A minibinder for a bacterial carboxypeptidase regulatory-like domain

The starting design was a 68-residue minibinder that laid three strands and neighboring loops against its target, a bacterial carboxypeptidase regulatory-like domain-containing protein.

Target sequence: MKCFSAFLLPLIFVIGCGGSNTHPLNGTVFFKGGTEPAKELFGYSITLEPEAPNAEGKKNSGSGLIAADGTFKISTFEQNDGAVPGKHKVAITPPVQNGDGPAPKPLIPSRYGDLGTSGLIINVEAGKPDVKLEVSKK

Starting design: QEIDYKSLSKKFRRRIRRAIKRAAGGKDEEDNENDPSLRNFAIYPDGKYFQVLALYQGRFYNVRAPAQ

Modelled complex:
């Protein structure tokens, strides 16, 4: 879909109408074997990288923070706009040690923090915004 | 409660941008509120801090910024 520029002079047009095709994504993280969201992962980041580039040869990655209730939302171009369609490699990493407070306790294996070793996949589809991820406890 | 970056005061938005740029190794010098390389904010309050994730210059940064 395109921006309708009825009022737009030959002036500038803003990037925001570039026809980006994202789908909302609302996820929840669980520990394997558990039935409740992994609330201990509050503040961890989650990143999604498409496995395949789009028609323009780009891999537009998405990201989000895990909330206190173990849920997360994904942003790719704007806050909470979701992720581009298709399969994504997923990484989950603790907050960076760059501020006040104690070092984060390592709660999950470090392999989850690298897209190449995490083994986590989310398939983003229109109309299926709710996804689950499972991770091992360390 | 996730916070919308655009709903924050100028003071808090500046603190968030500064925290991200410091994590990226930048000096605490110039700050551009409309830097197109800084986007995709995710922000949660956590006591005296915001927990913030953003994309900056092609890399993700998950940092804390003062909320008080």
């Amino acid at each position: 879909m395109k921006c309708f520029s009825a009022f737009l002079l030959p002036l500038i047009f803003v990037i925001g109408c570039g026809g980006s095709n994202t789908h909302p994504l609302n996820g929840t993280v669980f520990f394997k074997g558990g039935t409740e969201p992994a609330k201990e992962l509050f503040g961890y980041s989650i990143t999604l990288e498409p496995e395949a580039p789009n028609a323009e040869g780009k891999k537009n990655s998405g990201s989000g923070l895990i909330a206190a209730d173990g849920t997360f939302k994904i942003s790719t171009f704007e806050q909470n706009d979701g992720a581009v369609p298709g399969k994504h490699k997923v990484a989950i990493t603790p907050p960076v040690q760059n501020g006040d407070g104690p070092a984060p306790k390592p709660l999950i294996p470090s392999r989850y923090g690298d897209l190449g070793t995490s083994g986590l996949i989310i398939n983003v589809e229109a109309g299926k915004p709710d996804v689950k991820l499972e991770v091992s406890k360390k | 409660q996730e916070i919308d970056y655009k709903s924050l005061s100028k003071k808090f938005r500046r603190r968030i941008r500064r925290a991200i740029k410091r994590a990226a190794g930048g000096k605490d010098e110039e700050d551009n509120e409309n830097d197109p390389s800084l986007r995709n904010f995710a922000i949660y309050p956590d006591g005296k801090y915001f927990q913030v994730l953003a994309l900056y210059q092609g890399r993700f940064y998950n940092v804390r910024a003062p909320a008080q």

The binder's strands covered the surface around target L65, with the third also pairing with the backbone of target V96. To one side, binder loops met the target loop running from T76 to N80. All structures and binding outcomes here were computed, and none was measured in an experiment. Each mutant was made from, and compared with, the best design so far, called the baseline.

R39H changed a binder loop arginine that hydrogen-bonded to the backbone of target T76. The mutant was predicted to bind far worse, and no reliable placement on the target emerged. Histidine may have been too short to reach the same backbone.

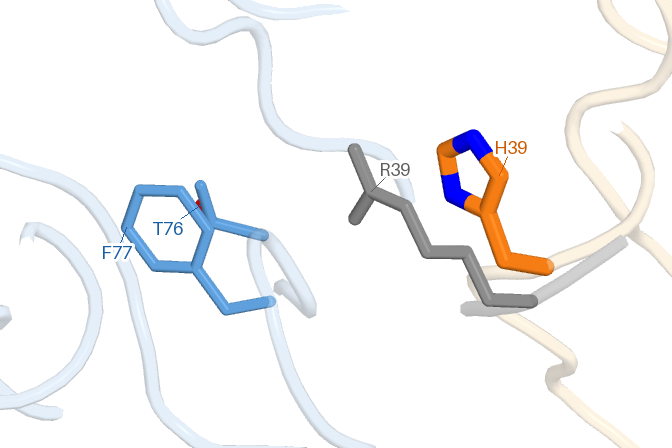
R39H beside target T76 and F77, with the old side chain in gray, the new one in orange and target residues in blue. Only one of the repeated predictions is pictured each time, with dashes for its possible hydrogen bonds; the text follows the consensus of the predictions, so the two can differ.

V52P put proline in the binder's second strand, where valine only grazed target L65. Its modelled effect was to reduce binding sharply, leaving the complex uncertain. Proline lacks a backbone NH for strand pairing, so it probably disturbed the binder's own sheet.

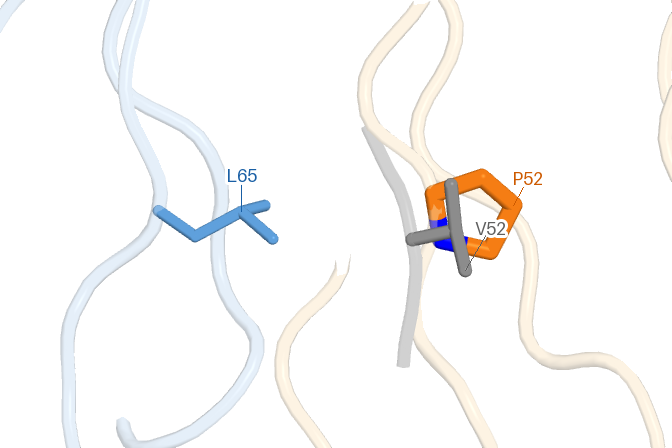
V52P with target L65.

E2Q removed the charge from a binder glutamate that hydrogen-bonded to target Q79 and N80. Predicted affinity stayed about where it was, and the baseline was kept. Glutamine bonded to the same partners, suggesting that the charge mattered little.

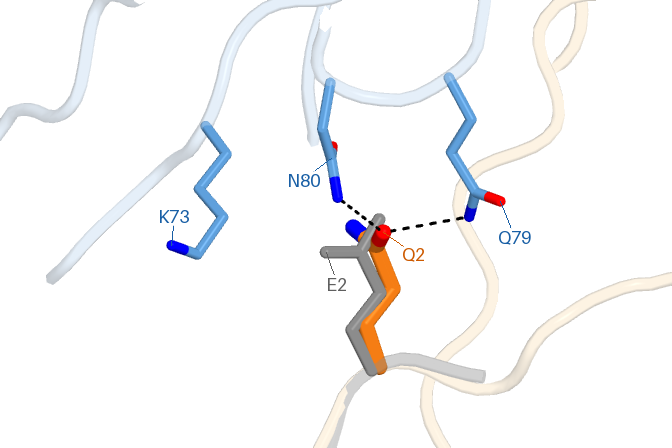
E2Q with target K73, Q79 and N80.

N62T altered the binder's third strand, where asparagine hydrogen-bonded to the backbone of target G43, rested on target S45 and P95, and paired its backbone with target V96. This mutant was expected to bind much worse and had no convincing bound arrangement. Threonine is shorter, branches next to the backbone and has no side-chain amide, so it likely could not reproduce that fit.

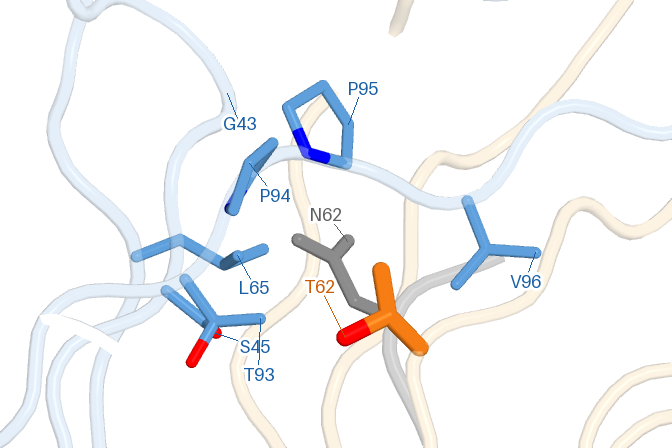
N62T with target G43, S45, P95 and V96.

L53I reshaped a leucine in the binder's second strand that lay against target S45, S63, G64 and L65. The change greatly reduced predicted binding, and the binder could not be placed with confidence. Since the two residues are similarly hydrophobic, the position of the branch was the likely problem.

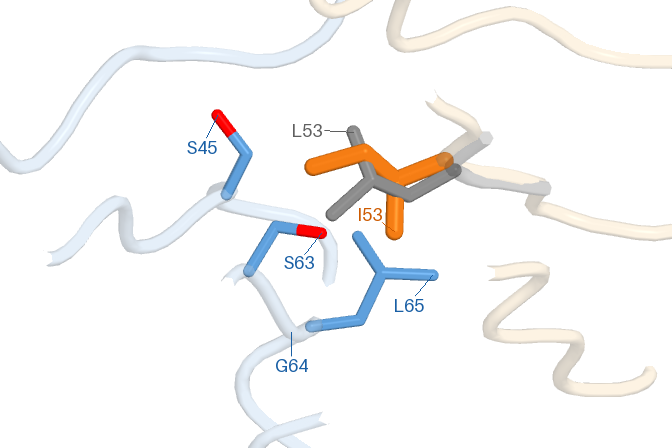
L53I with target S45, S63, G64 and L65.

A42Q lengthened a residue in the binder's first strand that touched target L65. Predicted affinity rose, and the mutant became the baseline. Glutamine hydrogen-bonded to target S75 and the backbones of target S63, L65 and K73, and sat against target G64. Binder Q51 also gained contact with target L65, while binder E2 lost its bond to target N80. The long amide probably helped by reaching polar groups that alanine could not.

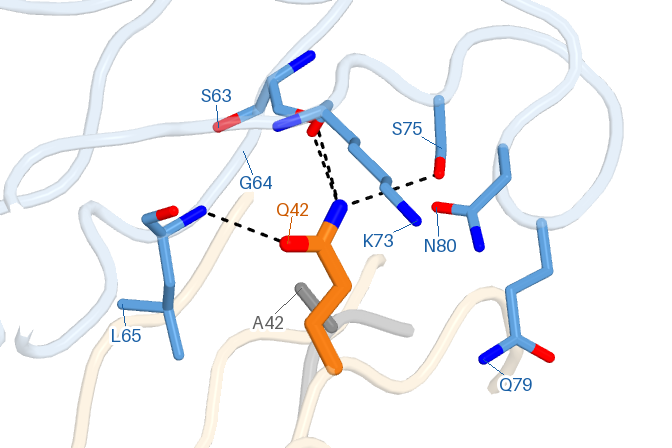
A42Q with target S63, G64, L65, K73 and S75.

F41N replaced a binder loop phenylalanine whose backbone hydrogen-bonded to target Q79. The mutant was modelled as binding worse. Asparagine only brushed target S63 and Q79, and neighboring binder Q42 lost its contacts with target S63, G64 and K73. The ring may have helped hold this stretch of backbone in position.

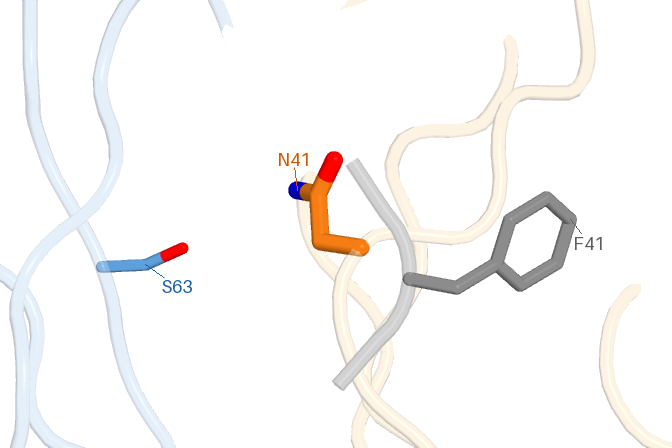
F41N with target S63.

Q42P swapped out the binder glutamine that bonded to target S63, L65, K73 and S75. The computed effect was a large drop in binding. Proline kept only packing against target L65, and binder F41 lost its backbone bond to target Q79. Losing the amide and constraining the strand probably both contributed.

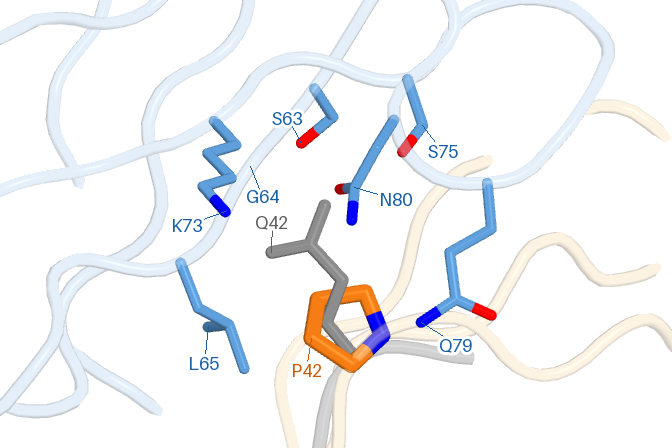
Q42P with target S63, L65, K73, S75 and Q79.

Q51L placed a hydrophobic residue in the binder's second strand, where glutamine leaned on target G43 and L65. Expected affinity rose, so Q51L joined A42Q in the baseline. Leucine settled against target F42 and G43, and the aromatic ring plausibly preferred this nonpolar neighbor. Elsewhere, binder N40 gained a hydrogen bond to the backbone of target F77 and binder N62 to target S45, although binder Q42 let go of target S63 and G64.

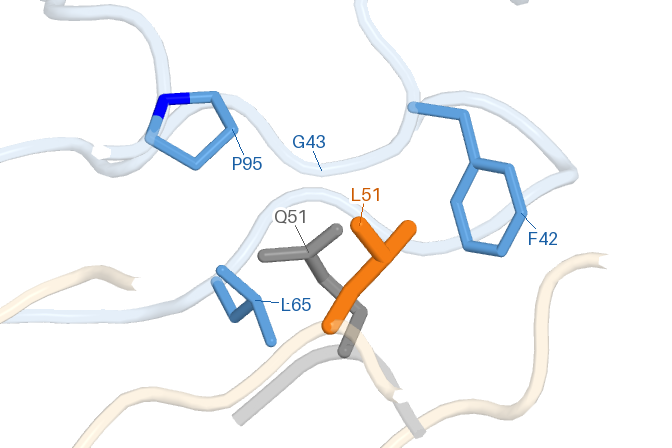
Q51L with target F42, G43, L65 and P95.

G26V added a side chain at a binder loop position with no lasting target contact. The mutant was predicted to bind much as before and was not kept. Valine made no consistent contact either, which likely explains the indifference.

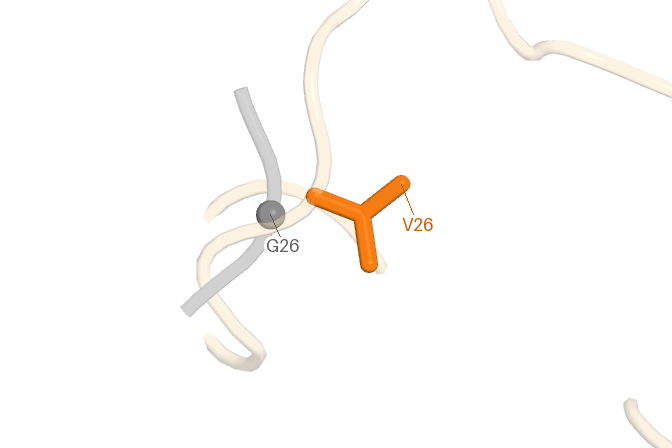
G26V, with no target residue close enough to be drawn.

N62I made a polar binder position hydrophobic, replacing the asparagine that now hydrogen-bonded to target G43, S45 and V96 and touched target P95. It cut modelled binding severely. Isoleucine lay against target S45 and L65 without those hydrogen bonds, and binder R64 lost contact with target P95. Together with N62T, this suggested a site suited to an amide and unsuited to branching near the backbone.

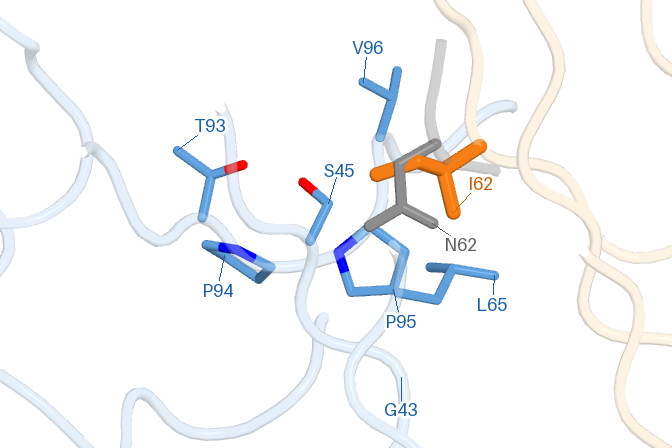
N62I with target G43, S45, L65, P95 and V96.

Q42S shortened the binder glutamine, which in this baseline touched target L65 and hydrogen-bonded to its backbone. Predicted affinity fell. Serine preserved both interactions and also touched target G64, so the local contacts did not explain the decline. The cost may have come nearby, where binder R39 and N40 lost their bonds to the backbone of target F77.

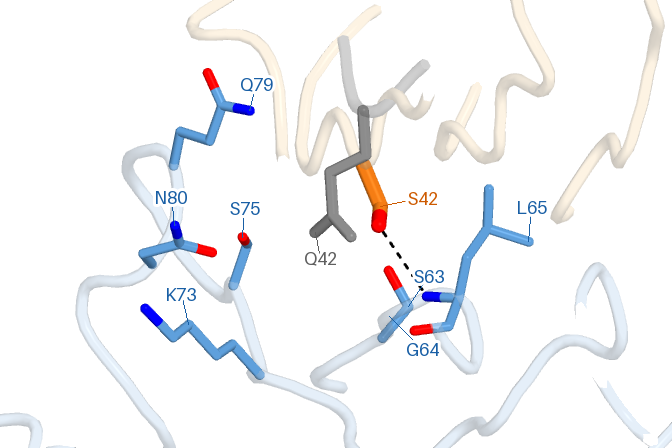
Q42S with target S63, G64, L65 and S75.

L53N put a polar residue of similar shape in place of the binder leucine covering target S63, G64 and L65. The mutant was computed to bind worse. Asparagine hydrogen-bonded to target S63 and still touched target L65, but no longer G64. Its loss was milder than isoleucine's against an earlier baseline, hinting that leucine's shape mattered as well as its hydrophobicity.

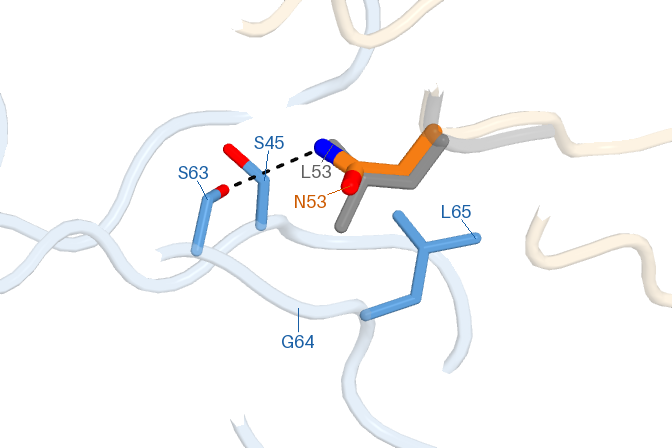
L53N with target S45, S63, G64 and L65.

Q42G removed the binder side chain that rested on target L65 and bonded to its backbone. The predicted effect was weaker binding. Glycine scarcely reached target L65, and binder N40 lost its hold on target F77 and E78, as it had with serine. Glutamine's length may have helped seat the adjacent loop.

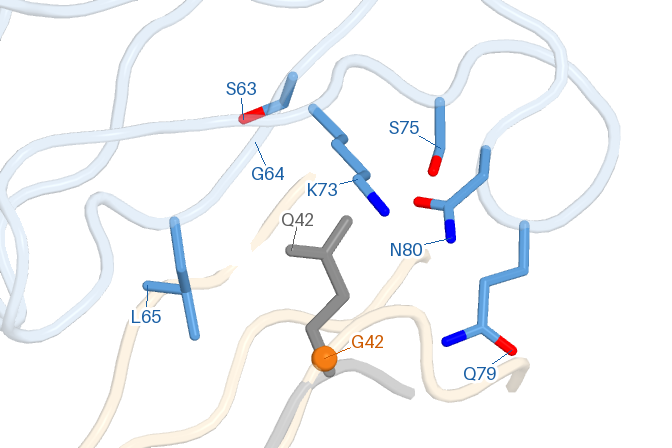
Q42G with target S63, G64, L65 and S75.

V63W brought a large ring into the binder's third strand, where valine lightly touched target P95 and V96. Computed affinity fell steeply. Tryptophan met target N98, while binder N40 gave up target F77 and E78 for a bond to the backbone of target T76. The bulk may have shifted how the whole binder sat.

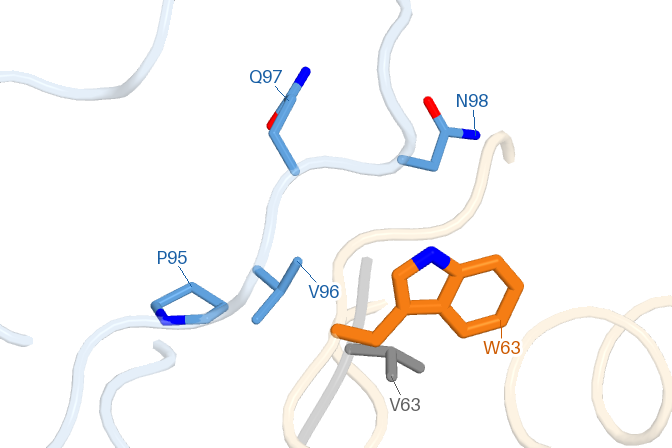
V63W with target P95, V96, Q97 and N98.

F60Y added a hydroxyl to a ring in the binder's third strand that lay on target G62 and S63. The mutant was predicted to bind better and became the baseline. Tyrosine contacted target S63, S75 and T76 and hydrogen-bonded to the T76 backbone, while binder R22 gained a bond to target N98. The hydroxyl probably supplied a polar anchor while the ring continued to pack.

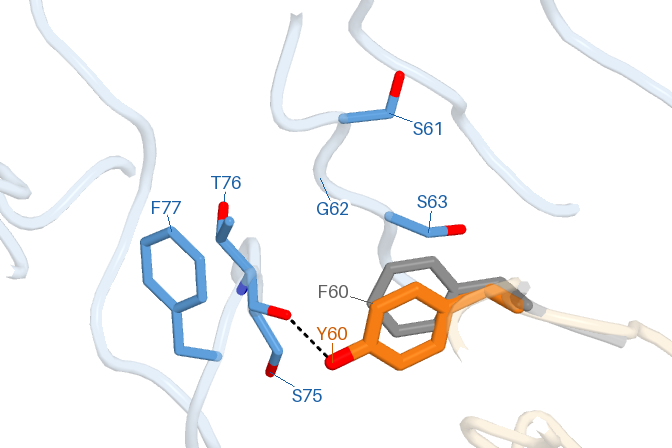
F60Y with target G62, S63, S75 and T76.

A19E introduced a charge on the binder's first helix, where alanine touched target N98. It did essentially nothing to predicted binding and was not carried forward. Glutamate hydrogen-bonded to target N98, but binder R22 and R64 lost their own bonds to that residue, in what looked like an even trade.

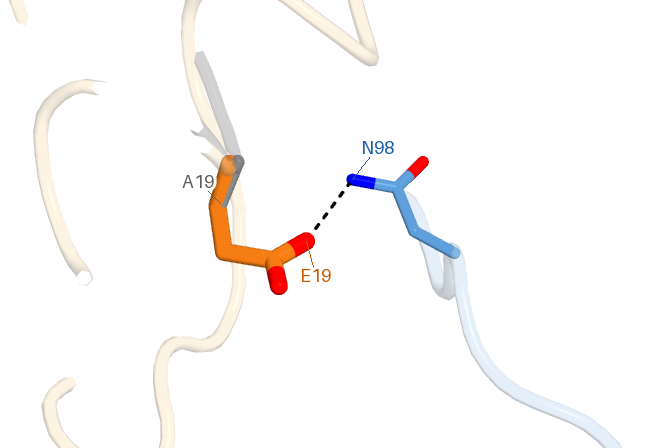
A19E with target N98.

The best design overall carried A42Q, Q51L and F60Y. It had a confidently modelled interface and was predicted to bind far better than the start.

Final design: QEIDYKSLSKKFRRRIRRAIKRAAGGKDEEDNENDPSLRNFQIYPDGKYFLVLALYQGRYYNVRAPAQ

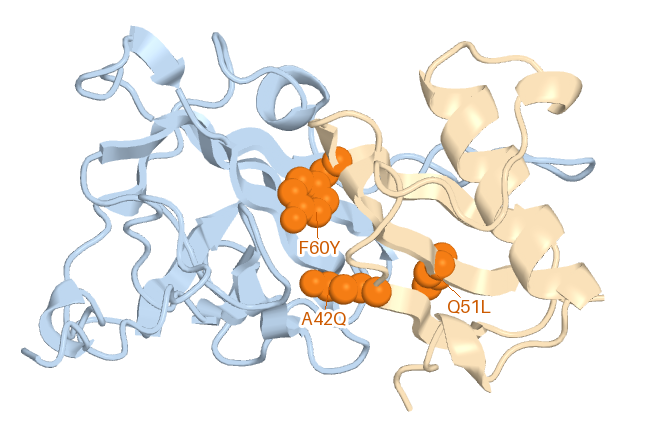
The final complex, with the target in pale blue, the binder in pale orange and side chains that differ from the start as orange spheres.

For this target, the predictions favored closely fitted nonpolar side chains interspersed with polar groups that reach the target's backbone. On the nonpolar side, that meant leucine at binder position 51 against target F42, and at position 53 across target S63 to L65. On the polar side, it meant binder Q42 bonding to target L65, binder Y60 to target T76, and binder N62 to target G43 and S45. At the edges, the binder loop from R39 to F41 held target F77 to Q79 and did best with its arginine and phenylalanine intact. Binder Y44, D46 and R64 also made contact, though they were never varied.

The predictions disfavored proline in the binder's strands, small residues at position 42, isoleucine or asparagine at 53, threonine or isoleucine at 62, and tryptophan at 63. They also suggested weighing any new hydrogen bond against the contacts it displaces.